# Designing a minibinder against RNA 2',3'-cyclic phosphodiesterase

The target is RNA 2',3'-cyclic phosphodiesterase from Candidatus Woesearchaeota archaeon.

Target sequence: MIRLFIAIDLPKEIKSYLKVTQDEIIKKIDTRKTKIKWVAPKNIHQTLKFIGYIDETRLDDIKSKLKNIKFNNFKANLEKLSAFPTGNNIKVIFLEFKAPEIFTLKDKIDKELEGYGKEDDLFASHLTLGRLKSSQEKDKLSKILQEIKIEKKQFAINEITLFQSKLTKEGPIYTKIPF

Starting binder sequence: MTEEEALELINKYLKDLNLEKKIKEAKKVYEKYKKRGEEKKLIKKLNKILDFLEEVAYGSNFSEEYKKEEEISELLQ

The two are predicted to dock like this:
């Protein structure tokens, strides 16, 4: 049994900037009143398809299907800091990016890997920075997220990555699986 | 991963996701299948729960965050 997902991995420059963004939020909140579980910058990625826990004998089928996915390289532009859901019930803090071609790529992946994983009803181009555990100041948090300006940064999307997830008590360990 | 290790990890994720009240229910599911000697069904059930909890904690599917308590309750039945 093996646990798998497909994602876009990020350049180190972008991961470093995401760390800067996390630190800017931390500086502006009262950490006694707002508790956030941050995603380690090395683990921040854009998930394209969560496959989950499957029989290892199916791995070669997945690799073969992934080899059929061809796409032209495209650019992603960092946009703004945001939260999901909108309004009073913030759960996820993320950075939006604009890359219209990613939706076509997502559709190709879903079609090629039909029968693997769940349908993703709310797919969006985003980089999850952290998850809200609790806050006594959700309105203040929302205002802080709107006030922080995101630098105009761009990165290339030229490949997709097959990740193995190994669950540990310290969190998941991600390993790239070549295909 | 053994059934015991999977249950321990489920309990850690439930705690991390503010779902501590579900820990007793997860233990009841574990004991139910152990008493019946249904070890293959148990490990399959526990890994289905772990897939959901990992997706909520680390995935990109926003709809799972809305419904995490309802869906985990269904998985624990």
């Amino acid at each position: 049994m093996i646990r798998l997902f497909i994602a876009i991995d990020l350049p180190k420059e972008i991961k470093s900037y995401l760390k800067v963004t996390q630190d800017e939020i931390i500086k502006k909140i009262d950490t006694r009143k707002t508790k956030i579980k941050w995603v380690a910058p090395k683990n921040i990625h854009q998930t394209l398809k969560f496959i989950g826990y499957i029989d290892e004998t199916r791995l070669d089928d997945i690799k073969s299907k992934l080899k059929n996915i061809k796409f032209n390289n495209f650019k992603a532009n960092l946009e703004k800091l945001s939260a999901f859901p909108t309004g009073n019930n913030i759960k996820v803090i993320f950075l939006e990016f604009k890359a219209p071609e990613i939706f076509t790529l997502k559709d190709k992946i879903d079609k090629e890997l039909e029968g693997y994983g769940k349908e993703d009803d709310l797919f969006a181009s985003h980089l999850t920075l952290g998850r809200l555990k609790s806050s006594q100041e959700k309105d203040k948090l929302s205002k802080i997220l709107q006030e922080i300006k995101i630098e105009k940064k761009q990165f290339a999307i030229n490949e997709i990555t097959l990740f193995q997830s190994k669950l540990t008590k310290e969190g998941p360990i991600y390993t790239k699986i070549p295909f | 991963m053994t059934e015991e290790e999977a249950l321990e990890l489920i309990n850690k994720y439930l705690k991390d996701l503010n779902l501590e009240k579900k820990i007793k229910e997860a233990k009841k599911v574990y004991e139910k299948y152990k008493k019946r000697g249904e070890e293959k069904k148990l490990i399959k059930k526990l890994n289905k729960i772990l897939d959901f909890l990992e997706e909520v904690a680390y995935g990109s599917n926003f709809s799972e965050e809305y419904k995490k308590e309802e869906e985990i309750s269904e998985l624990l039945q």

Every structure and binding effect described here is computed, and none has been measured.

## Helix 1, helix 3 and the loop that follows

The first step changes binder leucine 9 to tyrosine and glutamate 55 to isoleucine, and the predicted binding outlook is negative. Leu9 rests against target Leu167, whereas the bulkier tyrosine finds no lasting partner. Position 55 leaves target Phe50 for Phe84 and Pro85 as the binder adopts a different pose. Either substitution could drive the shift, and the starting design remains the reference.

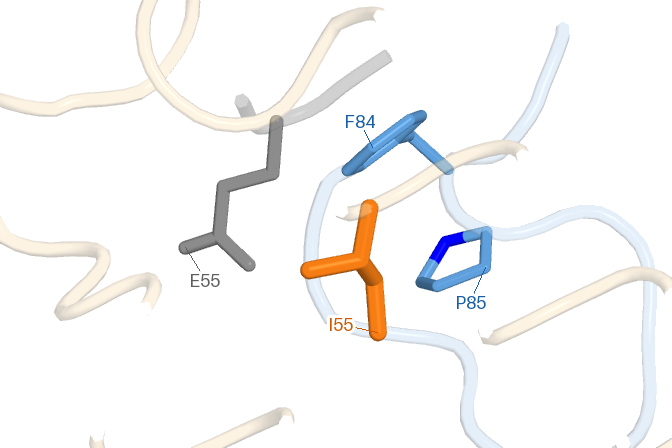
Glutamate 55 to isoleucine near target Phe84 and Pro85, with the old binder laid onto the new pose; in close-ups the old side chain is gray, the new one orange and target residues blue. Dashes in these pictures mark polar contacts in a single prediction; some don't hold up in repeat predictions, and the text doesn't count them.

Checked in silico, leucine 50 to alanine with serine 60 to glutamine looks like a large downgrade. In the reference, Leu50 lies against target Leu167 and Ser60 grazes target Thr47 and His126. The variant has no reliable placement, so lost hydrophobic packing is only one possible cause.

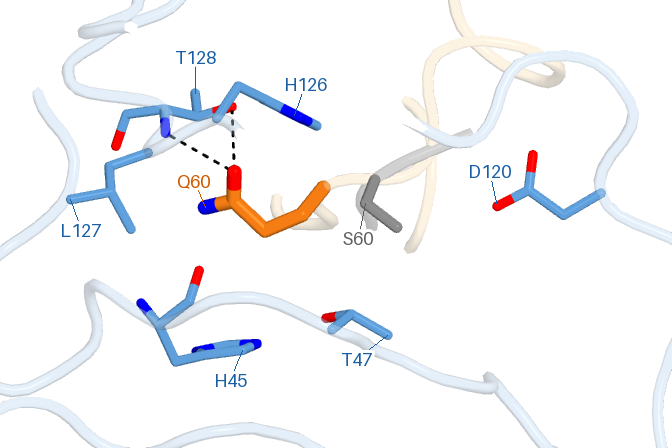
Serine 60 to glutamine, with target Thr47, His126 and Thr128.

For alanine 57 to leucine, serine 60 to asparagine and phenylalanine 62 to tyrosine, the computed call is that binding is up. Asn60 hydrogen-bonds to target Gln46, His126 and Thr128, where serine made only glancing contact. Its amide can both donate and accept, which suits exposed backbone. Leu57 loses a backbone hydrogen bond to target Arg131, and Tyr62 keeps target Phe84 and His126 but loses Phe94 and Leu122. Asn60 is the likeliest contributor, though it is not isolated. All three substitutions enter the reference.

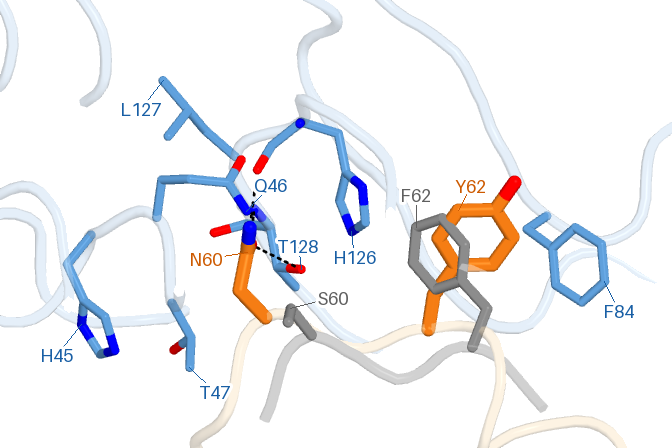
Serine 60 to asparagine and phenylalanine 62 to tyrosine, with target Gln46, Phe84, His126 and Thr128.

## The Arg3 and Phe84 patches

The variant with glutamate 54 to histidine and tyrosine 62 to phenylalanine is predicted to bind far less strongly than the reference. Glu54 forms a salt bridge with target Arg3, hydrogen-bonds to Ser165 and lies against Phe50 and Leu167. Histidine cannot supply that negative charge, a plausible cause, but no trustworthy pose emerges to confirm it.

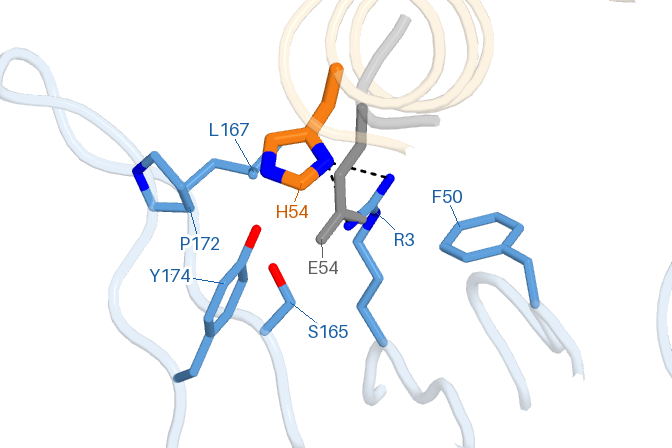
Glutamate 54 to histidine, with target Arg3, Phe50, Ser165 and Leu167.

With tyrosine 13 to glutamine, tyrosine 62 to phenylalanine and glutamate 65 to leucine, the modelled outlook is strongly negative. Tyr13 hydrogen-bonds to the backbone of target Thr168, while Glu65 lies along target Lys91 and Val92 and pairs with Arg131. The variant gives up both that ring and that charge, but its placement is too uncertain to apportion blame.

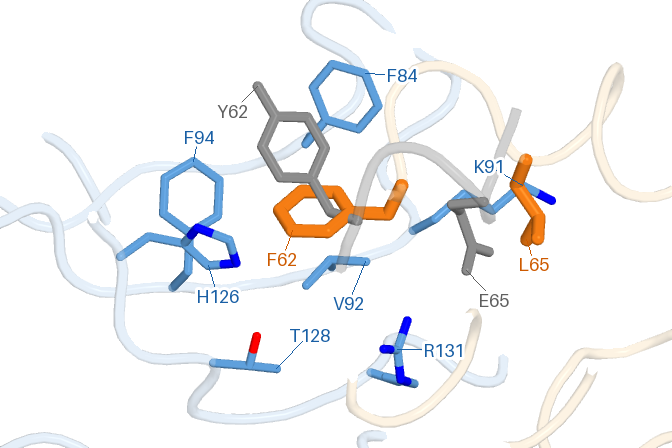
Tyrosine 62 to phenylalanine and glutamate 65 to leucine, with target Phe84, Lys91, Val92 and Arg131.

In silico, glutamate 54 to arginine with glutamate 64 to aspartate looks like a severe downgrade. Arg54 would bring a positive charge up to target Arg3, and the shorter Asp64 may not reach Glu64's salt-bridge partner, target Lys118. Both are inferences, since the model finds no dependable pose.

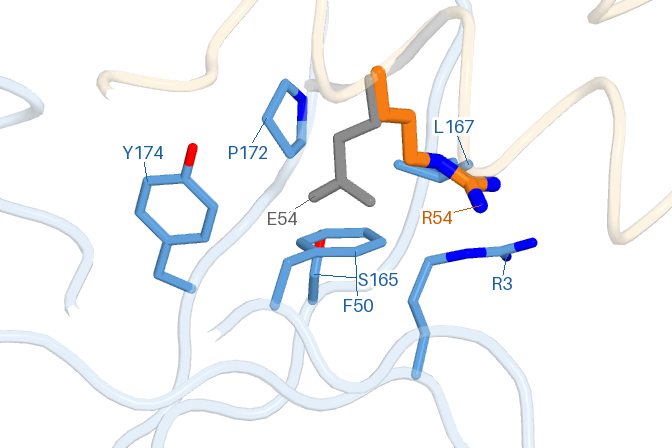
Glutamate 54 to arginine near target Arg3, Phe50 and Ser165, with the variant laid onto the earlier design's pose.

For isoleucine 23 to serine with tyrosine 62 to phenylalanine, predicted binding is up. Position 23, in helix 2, has no persistent target contact either way. Phe62 keeps target Phe84 and His126 and adds Phe94, Leu122 and Ala124, suggesting that this largely nonpolar pocket prefers a ring without a hydroxyl. Binder Ser63 also gains hydrogen bonds to target Asp120, Asp121 and Leu122, although Asn60 loses its bond to target Gln46. Both substitutions are kept, and the two earlier losses involving Phe62 now point toward its accompanying substitutions.

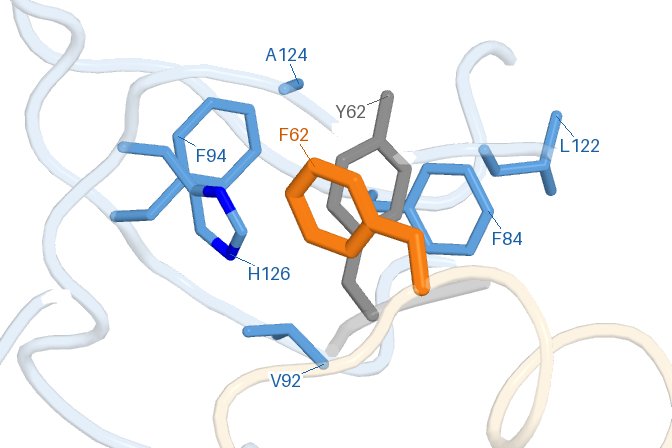
Tyrosine 62 to phenylalanine, with target Phe84, Phe94, Leu122, Ala124 and His126.

## The surface around Leu167 and Pro172

The variant with leucine 57 to alanine, tyrosine 58 to tryptophan and serine 73 to asparagine is expected to bind much less strongly than the reference. Position 57 loses the backbone hydrogen bond to target Arg131 that it makes in the current reference. Trp58 keeps target Pro172 but trades Gly171 for Lys37, and position 73 stays off the interface. Binder Leu9 and Tyr13 both let go of target Thr168, so the disturbance spreads beyond the substituted sites.

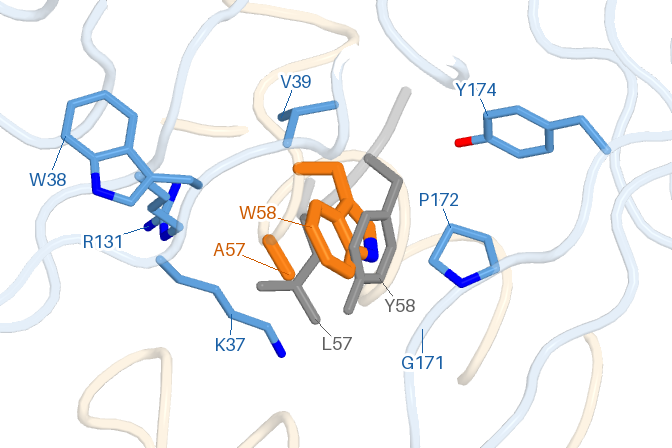
Tyrosine 58 to tryptophan and leucine 57 to alanine, with target Lys37, Arg131, Gly171 and Pro172.

Leucine 50 to alanine with valine 56 to alanine has a sharply negative predicted outlook. Val56 bonds to target Arg131 through its backbone, which alanine retains, whereas Leu50 needs its side chain to reach target Leu167. Both Ala50 variants have lacked a credible pose, which implicates the leucine without proving the case.

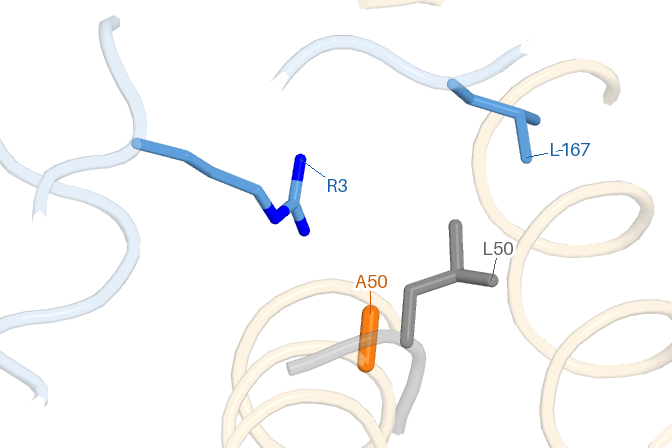
Leucine 50 to alanine, with target Arg3 and Leu167.

Checked computationally, lysine 12 to threonine with tyrosine 58 to tryptophan looks like an upgrade. Trp58 covers target Gly171 and Pro172 as tyrosine did, perhaps benefiting from its broader ring. Thr12 only brushes target Lys169, but removes a positive charge beside it. Binder Lys15 and Asp16 gain backbone hydrogen bonds to target Lys133, and Asp16 pairs with target Lys37, while Leu57 loses its bond to target Arg131. Both substitutions join the reference, so tryptophan alone is unlikely to explain the earlier Trp58 loss.

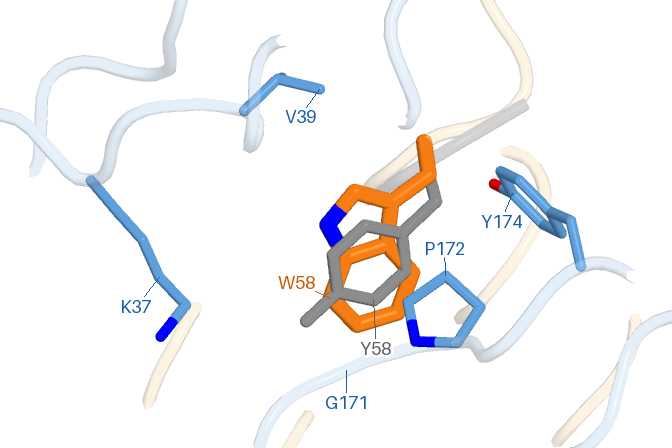
Tyrosine 58 to tryptophan, with target Lys37, Gly171 and Pro172.

## The site between Arg3 and Ser165

For glutamate 54 to histidine with leucine 57 to alanine, the predicted call is that binding is far down. His54 still hydrogen-bonds to target Ser165 and touches Phe50, Leu167 and now Tyr174, but the Arg3 salt bridge is gone. Ala57 recovers the backbone bond to target Arg131, evidently without making up the difference.

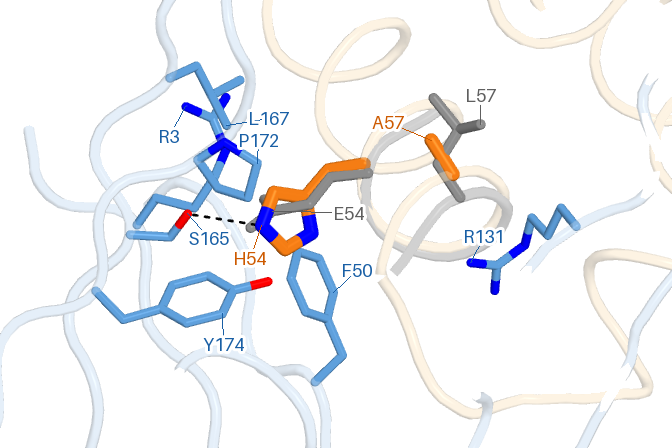
Glutamate 54 to histidine and leucine 57 to alanine, with target Arg3, Arg131, Ser165 and Tyr174.

Pairing glutamate 54 to histidine with serine 73 to asparagine gives a variant modelled to bind far more weakly than the reference. Here His54 hydrogen-bonds to target Arg3 and binder Glu55 takes over the salt bridge, but Leu9 and Tyr13 lose their hold on target Thr168. As position 73 makes no steady contact, histidine is the main suspect. The acid seems to be needed at position 54 itself.

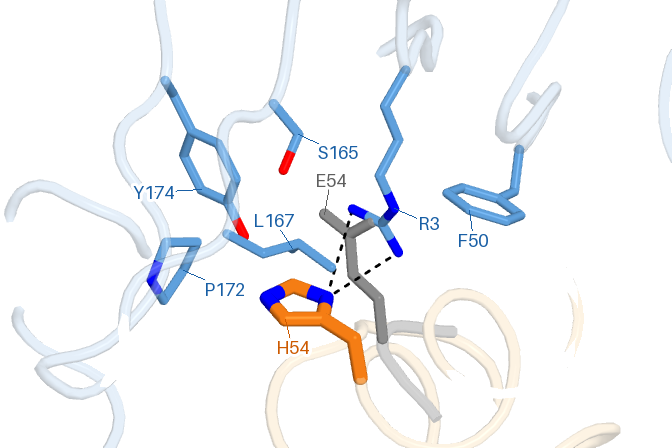
Glutamate 54 to histidine, with target Arg3, Leu167 and Pro172.

The computed outlook for aspartate 16 to methionine with glutamate 54 to tryptophan is heavily negative. Trp54 spreads over target Arg3, Phe5, Phe50, Ser165, Leu167, Pro172 and Tyr174, but forms neither the salt bridge nor the Ser165 hydrogen bond. Met16 gives up the pairing with target Lys37 and the backbone bond to Lys133. Extra packing apparently cannot repay these polar losses.

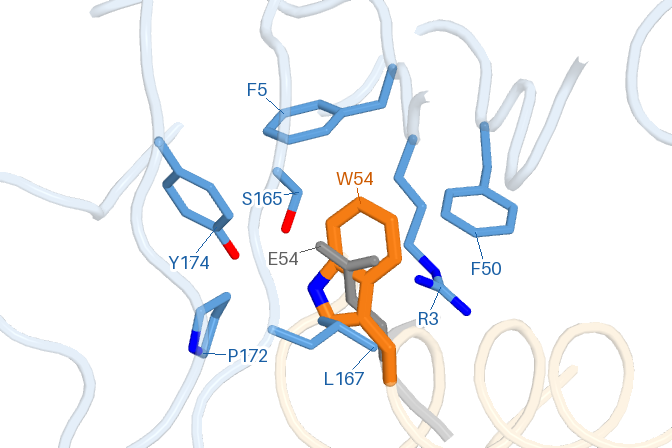
Glutamate 54 to tryptophan, with target Arg3, Phe5, Phe50, Pro172 and Tyr174.

## Helix 3 and helix 4

In silico, glutamate 55 to glutamine with serine 63 to glutamate looks like a wash. Gln55 lies against target Phe50 just as glutamate did. Glu63 loses serine's hydrogen bonds to target Asp120, Asp121 and Leu122 and puts a like charge near Asp121. New bonds from binder Asn60 to target His45 and Thr47 may compensate. The reference stands.

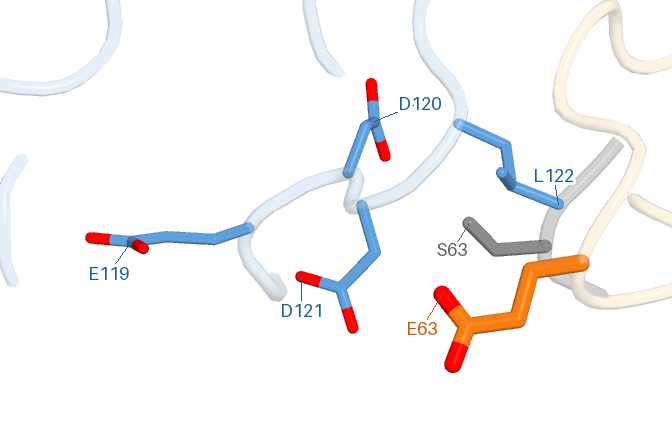
Serine 63 to glutamate, with target Asp120, Asp121 and Leu122.

For glutamate 64 to alanine with serine 73 to asparagine, the prediction is that binding is up. By now Glu64 only skims target Lys118, and neither new residue holds a steady contact, so direct contacts do not explain the gain. Alanine favors helix and removes an acid near the target's acidic loop, which might help. Binder Lys67 gains a salt bridge with target Asp121, and Asn60 a bond to the backbone of target His45. Both substitutions are carried forward.

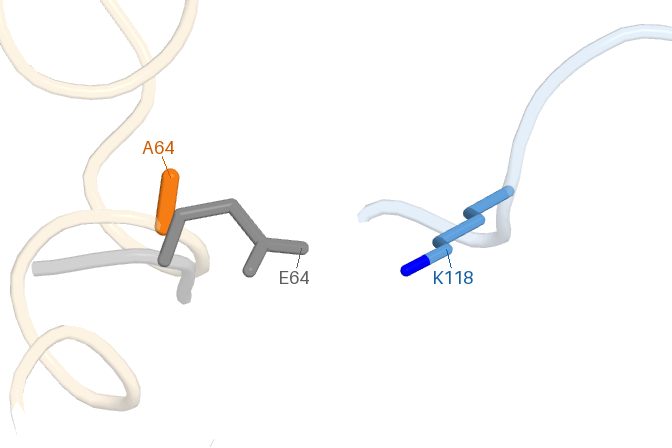
Glutamate 64 to alanine, with target Lys118.

The variant with glutamate 54 to phenylalanine and glutamate 65 to isoleucine is predicted to bind less strongly than the reference. Phe54 packs widely, reaching target Phe5, Pro172 and Tyr174, and Ile65 keeps target Phe84, Lys91 and Val92. However, the salt bridges to target Arg3 and Arg131 both disappear, probably leaving those arginines poorly compensated.

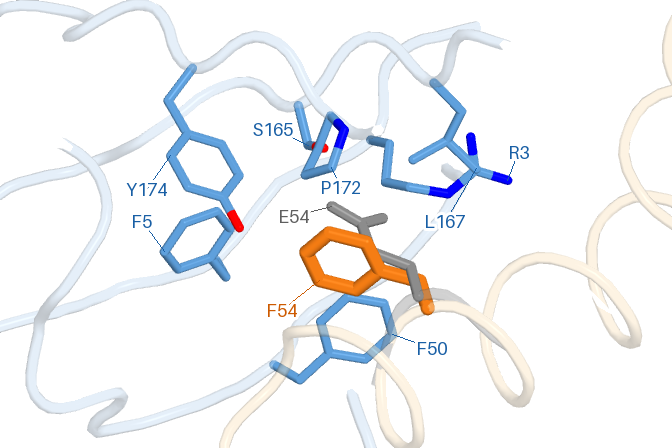
Glutamate 54 to phenylalanine, with target Arg3, Phe5, Ser165 and Tyr174.

## The whole interface

The best design carries Thr12, Ser23, Leu57, Trp58, Asn60, Ala64 and Asn73, with Phe62 restored. It is predicted to bind far better than the start, through a confidently modelled interface.

Final binder sequence: MTEEEALELINTYLKDLNLEKKSKEAKKVYEKYKKRGEEKKLIKKLNKILDFLEEVLWGNNFSAEYKKEEEINELLQ

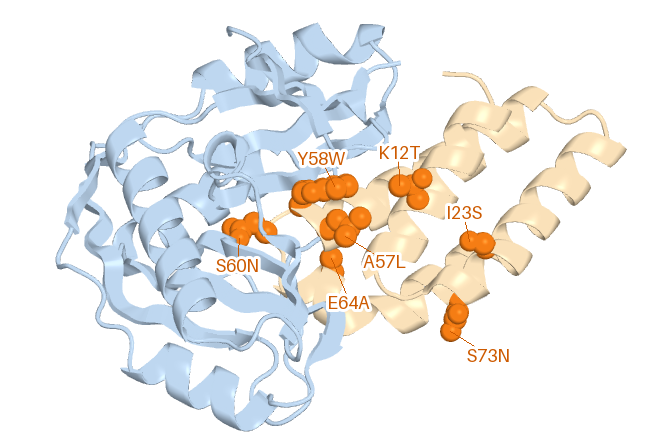
The final complex, with the target pale blue, the binder pale orange and side chains that differ from the start as orange spheres.

The predictions favor a binder that meets the target's basic residues with acids. The clearest case is Glu54 against target Arg3 and Ser165: every variant with histidine, arginine, tryptophan or phenylalanine there fares worse, though each carries another substitution. Binder Asp51 also pairs with target Arg3, Glu65 with Arg131, and Asp16 with Lys37.

Between these charges, the models favor fitted nonpolar packing: binder Leu9, Tyr13 and Leu50 on target Leu167, a broad ring at 58 over target Gly171 and Pro172, and phenylalanine at 62 beside target Phe84 and Phe94. Asparagine at 60 suits the target backbone around His126 and Thr128, while position 64 needs no charge. The predictions argue against shortening Leu50 or Leu57 to alanine, putting a positive charge against target Arg3, and above all trading the salt bridge at position 54 for hydrophobic bulk.